Side-chain replacements in a nanobody designed against a bAvd-like protein

The target was a bAvd-like domain-containing protein from the unclassified Parcubacteria group, possibly a single domain of it.

Target sequence: MLDYADLVIFQKTYDLTLRMYPVISRFPKNQRYVLGQRIENILVSMILDIVEINKERGRDRSIKMKVLSDNLDDLKVLVRLAKDLRFISIKKYAIFIEKISEIGKLLGGWQKTLI

Starting nanobody, numbered sequentially along the chain: QVQLQESGGGLVQAGGSLTLSCAVSGLTSSIGYLGWFRQAPGKEREFVAAIRWLGGSTYYTDSVKGRFTISRDNAKNTVFLQMNSLKPEDTAVYYCAALEYLFGANLLGKGKYAYWGQGTQVTVSS

Structure prediction before any mutation:
């Protein structure tokens, strides 16, 4: 049994979270409670999704991976919204979207592994 | 404060259909999923279906796939469970429940659902 900390997808998701939290903390104060909080919640939930998927050995694993995929999709939309509202720069947006895309590729590879 | 109230249960013949409703109030931004569980006499409460609030993705236990459909009405804050091709094995008390986004990968088990309705009885006669 691999520990979740040894998974590349965990490491990348954890790193993305560490990079995004300080950026979100600098959103305009009144926008932090709506958009910022939602992005933060998705990031943390993705970390926990990976932990739960790593524990799963049965048929439920694919459902848990769908949950992670849905969180990843939401994150893409909300990060784009943050860029369109100018809460993050186009340069930071490009970096974050690249990292999110990498996590998506890792999830796709993980979905193909044997149970 | 999140409150959930089920309705629509009843007696139906095998092969029949029934629609359950869950009226939802007090939702917070942390609530990410609304789900249905069921409990037959002498058995543990088991997952049936869930809908993700944002985006509307749906999740089903294998035994109801293709027969049950979970949906929601945004205007009424109501979640529905359309149950078709009902079997005697579907007889149970059905509970509506709410889960935070944080615990999405725990959606198949009752343990992380923080809010529950009181349940509605569904009886499927042979």

All structures and binding changes described here were predicted by computation, and none was observed experimentally.

The first mutant carried N106D in CDR3, where the nanobody's Asn106 lay against the target's Glu52 and hydrogen-bonded to it. It was predicted to bind worse than the starting design, which remained the template. Asp106 put a negative charge beside Glu52, probably exchanging a hydrogen bond for repulsion, and nanobody Leu107 lost contact with target Val67.

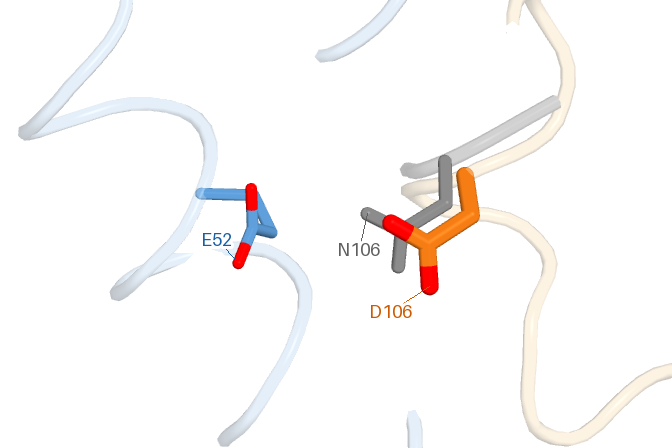
N106D beside target Glu52, with the old side chain gray, the new one orange and target residues blue. Throughout, dashed lines are the polar contacts of just the one model drawn; the text counts only contacts that most of the models share.

Y33K replaced a CDR1 tyrosine that only grazed the target's Val67 and Asn71. The mutant ranked far lower and could not be placed reliably on the target. So marginal a contact hardly explained this, but the ring may have supported the neighboring binding loops.

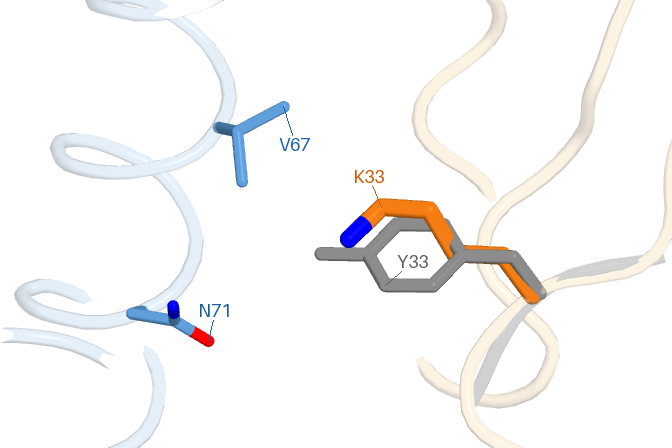
Y33K, laid onto the earlier design's pose, with target Val67 and Asn71.

In CDR2, Y59F removed the hydroxyl from a tyrosine that rested on the target's Ile63, Lys66 and Val67 and hydrogen-bonded to Asp70. The predicted effect was positive, and this mutant became the template. Phe59 kept the packing without the hydrogen bond, although nanobody Arg52 no longer packed against Asn71, nor Leu107 against Val67. This largely nonpolar patch apparently suited a plain ring.

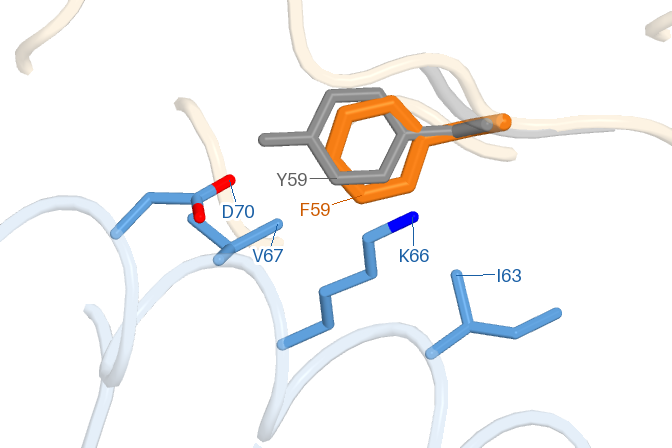
Y59F among target Ile63, Lys66, Val67 and Asp70.

G104I introduced a branched side chain at a CDR3 glycine lying lightly against the target's Asp49 and Val67. A large predicted loss followed, with no dependable binding mode. There may have been no room for a side chain, or the loop may have needed glycine's backbone freedom.

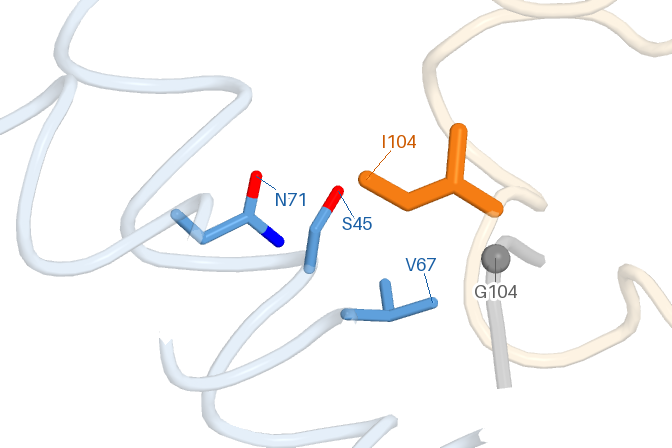
G104I with target Ser45, Val67 and Asn71.

Y33G removed the side chain of Tyr33, which in this template just brushed the target's Val67. The mutant was predicted to bind much worse, and its position on the target was uncertain. Like the lysine result, this suggested a structural role for the ring.

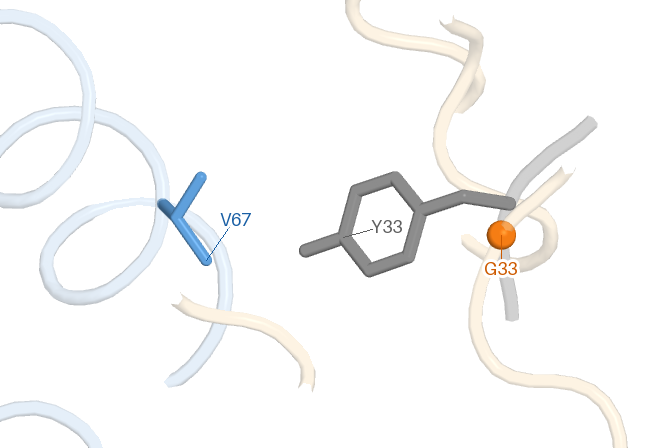
Y33G near target Val67.

R52K exchanged one positive residue for another in CDR2. Arg52 packed against the target's Asp70, hydrogen-bonded to Asn71 and formed a salt bridge with Asp74. This mutant ranked lower. Lys52 preserved both polar interactions but lost the packing on Asp70, so arginine's broad, flat end probably offered something beyond charge.

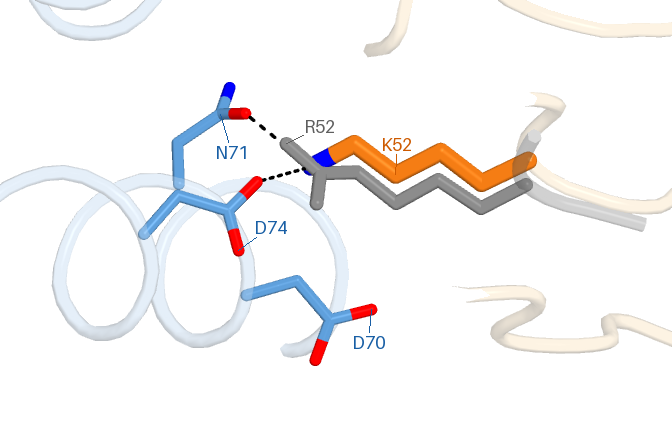
R52K with target Asp70, Asn71 and Asp74.

G104A and A105V together enlarged adjacent CDR3 residues. Gly104 skimmed the target's Asp49 and Val67, while Ala105 sat against Asp49, Glu52 and Lys64. The predicted effect was strongly negative, and no reliable complex emerged. Crowding of the loop was plausible, though this mutant could not separate the two replacements.

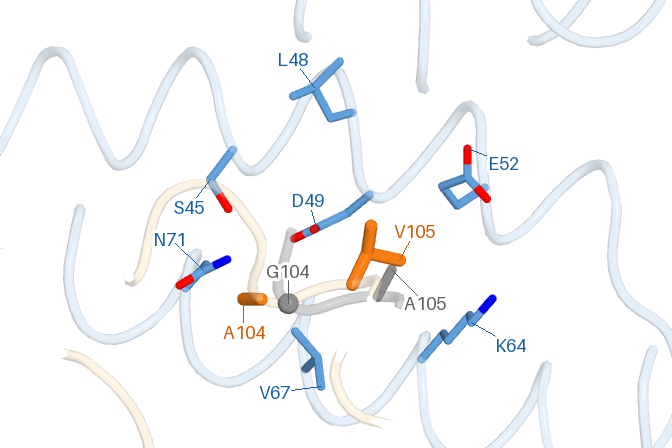
G104A and A105V with target Ser45, Leu48, Asp49, Glu52, Lys64, Val67 and Asn71.

S57W put tryptophan in place of a CDR2 serine that hydrogen-bonded to the target's Asp70. The mutant ranked much lower, without a trustworthy placement. The replacement removed the hydroxyl and probably forced too much bulk against a charged stretch of helix.

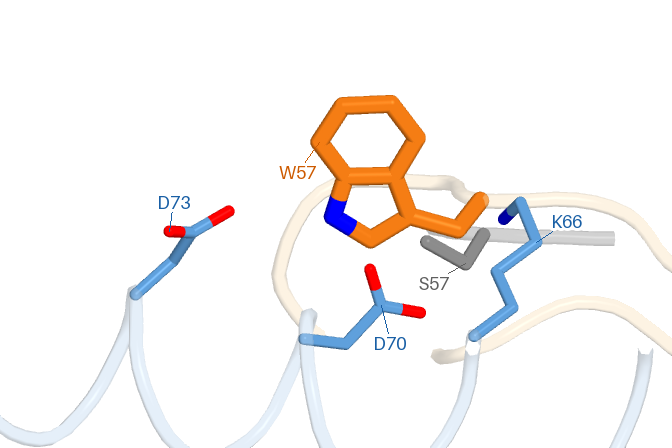
S57W near target Lys66, Asp70 and Asp73.

The next mutant combined G104R, at the glycine bordering the target's Asp49 and Val67, with L108W, at a CDR3 leucine resting on Asp60 and Ile63. It was predicted to bind far worse, and its docking was unresolved. Any attraction between arginine and Asp49 did not rescue it. The added bulk at 104 could have been sufficient cause, leaving the effect of Trp108 unknown.

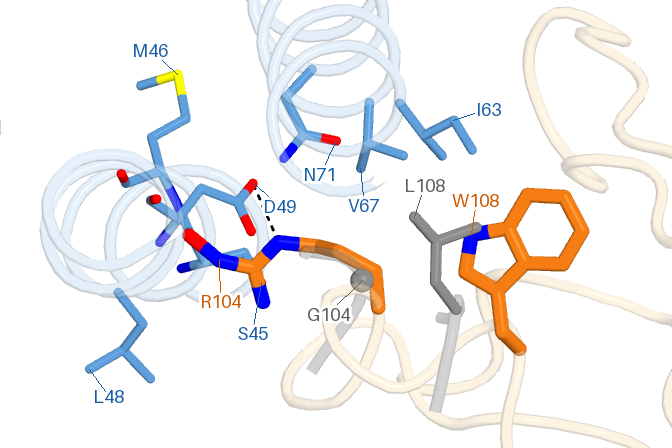
G104R and L108W with target Ser45, Met46, Leu48, Asp49, Ile63, Val67 and Asn71.

Y33F took only the hydroxyl from Tyr33, at the edge of the target's Val67. Predicted binding was essentially unchanged, and the template was retained. Phe33 made the same glancing contact. Elsewhere, nanobody Ala105 gained a backbone hydrogen bond to Lys64 and Leu107 regained Val67, while nanobody Lys65 approached the like-charged target Arg59. The ring, rather than its hydroxyl, appeared to be what position 33 required.

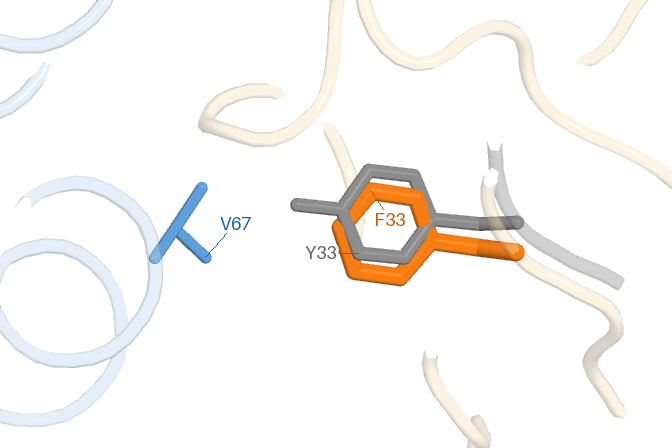
Y33F beside target Val67.

Y101V shortened a CDR3 residue whose backbone hydrogen-bonded to the target's Ser45. The result was a predicted loss. Val101 kept that bond, so the contacts gave no explanation, though a short side chain branching close to the backbone may have fitted the loop poorly.

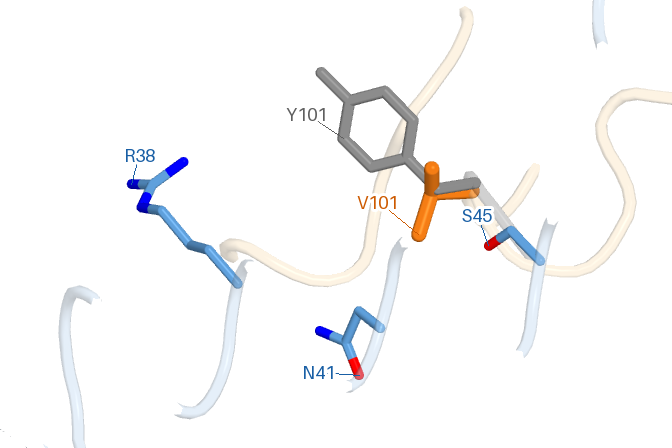
Y101V with target Arg38, Asn41 and Ser45.

F59Y restored the hydroxyl to the ring lying on the target's Ile63, Lys66 and Val67, and L108F enlarged the leucine touching Asp60 and Ile63. The pair ranked far below the template. Tyr59 recovered its bond to Asp70 but left Ile63, Phe108 touched only Ile63, and nanobody Ala105 and Asn106 lost their hold on Asp49 and Glu52, respectively. Gains elsewhere, including a bond from nanobody Ser29 to target Gln37, did not compensate. Undoing Y59F probably explained part of the loss, and the larger ring at 108 may have displaced CDR3.

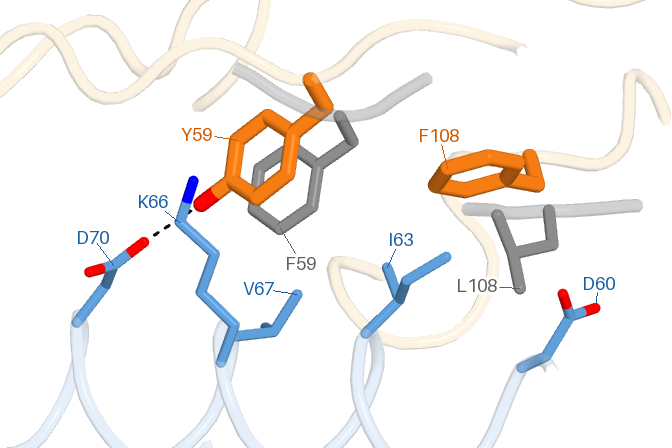
F59Y and L108F with target Asp60, Ile63, Lys66, Val67 and Asp70.

G104A alone added just a methyl group to the glycine near the target's Asp49 and Val67. The predicted loss was large, and again no binding mode could be assigned with confidence. This replacement could therefore account for the earlier G104A/A105V result without any contribution from valine, and it suggested that the position tolerated no side chain.

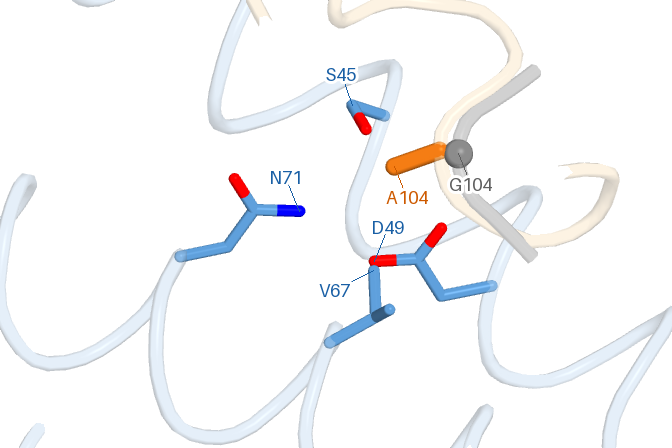
G104A with target Ser45, Asp49, Val67 and Asn71.

A105W placed a large ring where Ala105 nestled against the target's Asp49, Glu52 and Lys64. The mutant was predicted to bind worse. Trp105 reached Leu48 and kept Asp49 and Glu52, but left Lys64. Although nanobody Tyr101 and Leu107 gained packing, Leu102 lost target Leu48 and Asn106 lost Glu52 entirely, so the ring seemed to make its contacts at its neighbors' expense.

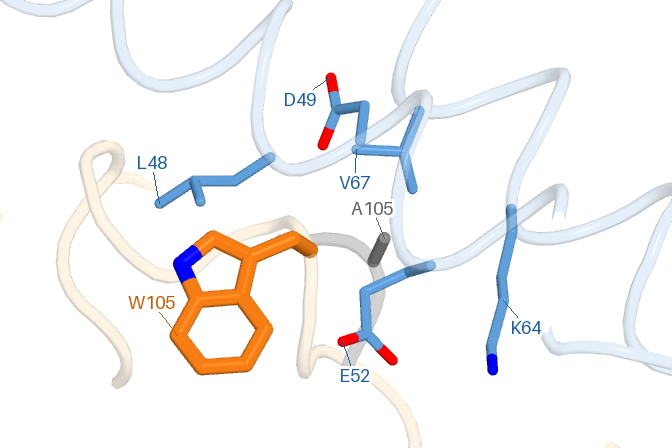
A105W among target Leu48, Asp49, Glu52, Lys64 and Val67.

W53V and Y101L were introduced together. Trp53 in CDR2 had no consistent contact with the target, and Tyr101 met Ser45 through its backbone. The mutant ranked higher, and both replacements passed into the template. Val53 also stayed clear of the target, whereas Leu101 kept the backbone bond and added packing on Asn41 and Ile42. Nanobody Arg52 and Leu54 also regained packing on Asn71 and Asp74, respectively. Leucine may have fitted where valine was too short and tyrosine too bulky, but an indirect effect of Val53 could not be excluded.

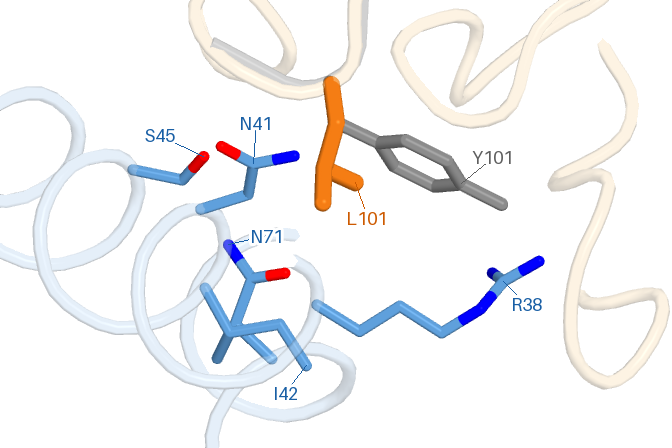
Y101L with target Arg38, Asn41, Ile42, Ser45 and Asn71.

Y33F was then paired with G104R, both at residues that made only faint contact with the target's Val67. The predicted effect was strongly negative, with no credible placement of the nanobody. Since Y33F had been neutral in the previous template and every mutant lacking Gly104 had ranked far lower, arginine was the likely cause.

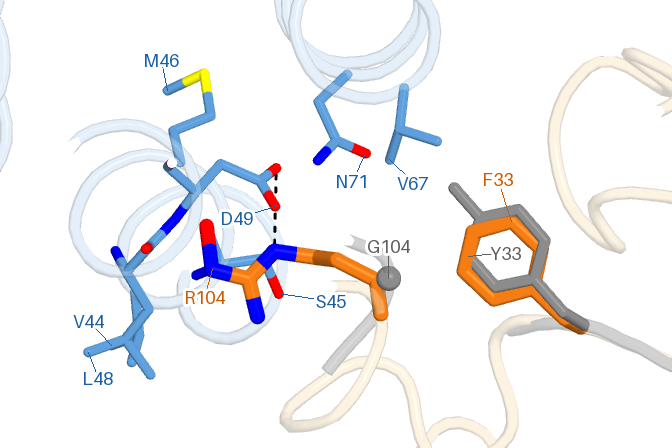
Y33F and G104R with target Val44, Ser45, Met46, Leu48, Asp49, Val67 and Asn71.

N106Y put an aromatic ring at the asparagine that touched and hydrogen-bonded to the target's Glu52. It gave a predicted gain and was carried forward. Tyr106 lay against Glu52 without the hydrogen bond, and nanobody Ala105 gained packing on Leu48 and a backbone bond to Asp49. Nanobody Leu54 lost Asp74, and Leu102 lost Leu48. An uncharged ring probably covered the glutamate without the repulsion that aspartate had introduced, and may have seated the loop better.

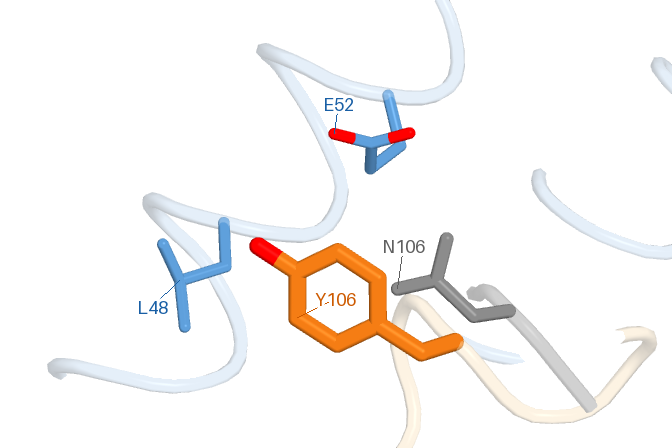
N106Y with target Leu48 and Glu52.

This last template was the best design overall. With W53V, Y59F, Y101L and N106Y, it was predicted to bind far better than the starting nanobody, and its interface was modelled with confidence.

Final sequence: QVQLQESGGGLVQAGGSLTLSCAVSGLTSSIGYLGWFRQAPGKEREFVAAIRVLGGSTFYTDSVKGRFTISRDNAKNTVFLQMNSLKPEDTAVYYCAALELLFGAYLLGKGKYAYWGQGTQVTVSS

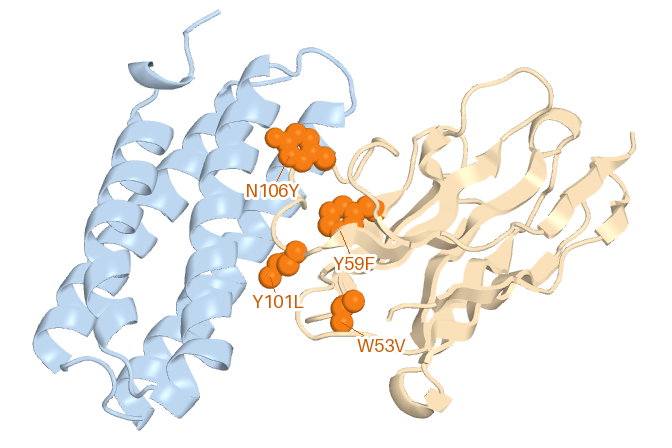
The final complex, with the target pale blue, the nanobody pale orange and side chains differing from the start as orange spheres.

Taken together, the predictions favored a binder that met this mostly helical surface with CDR2 and CDR3. In CDR2, they favored arginine at 52 against the target's Asp70, Asn71 and Asp74, a small hydrogen-bonding serine at 57 beside Asp70, and phenylalanine at 59 over Ile63, Lys66 and Val67. In CDR3, they favored glycine at 104, a small alanine at 105 against Leu48, Asp49 and Glu52, and an uncharged ring at 106 on Glu52. Leucine at 101, bonded through its backbone to Ser45, was favored in combination with valine at 53. Leucines at 102 and 108 covered the target's Val44 and its Asp60 and Ile63, respectively, while nanobody Asp62 paired with target Arg59, and the backbones of Ser29 and Thr58 bonded to Arg38 and Lys66.

The predictions disfavored every side chain tried at 104, loss of the aromatic ring at 33, tryptophan at 57 or 105, lysine at 52, valine at 101 and a negative charge facing Glu52. Larger rings at 108 appeared only in double mutants that ranked far lower, so the case against them was less certain.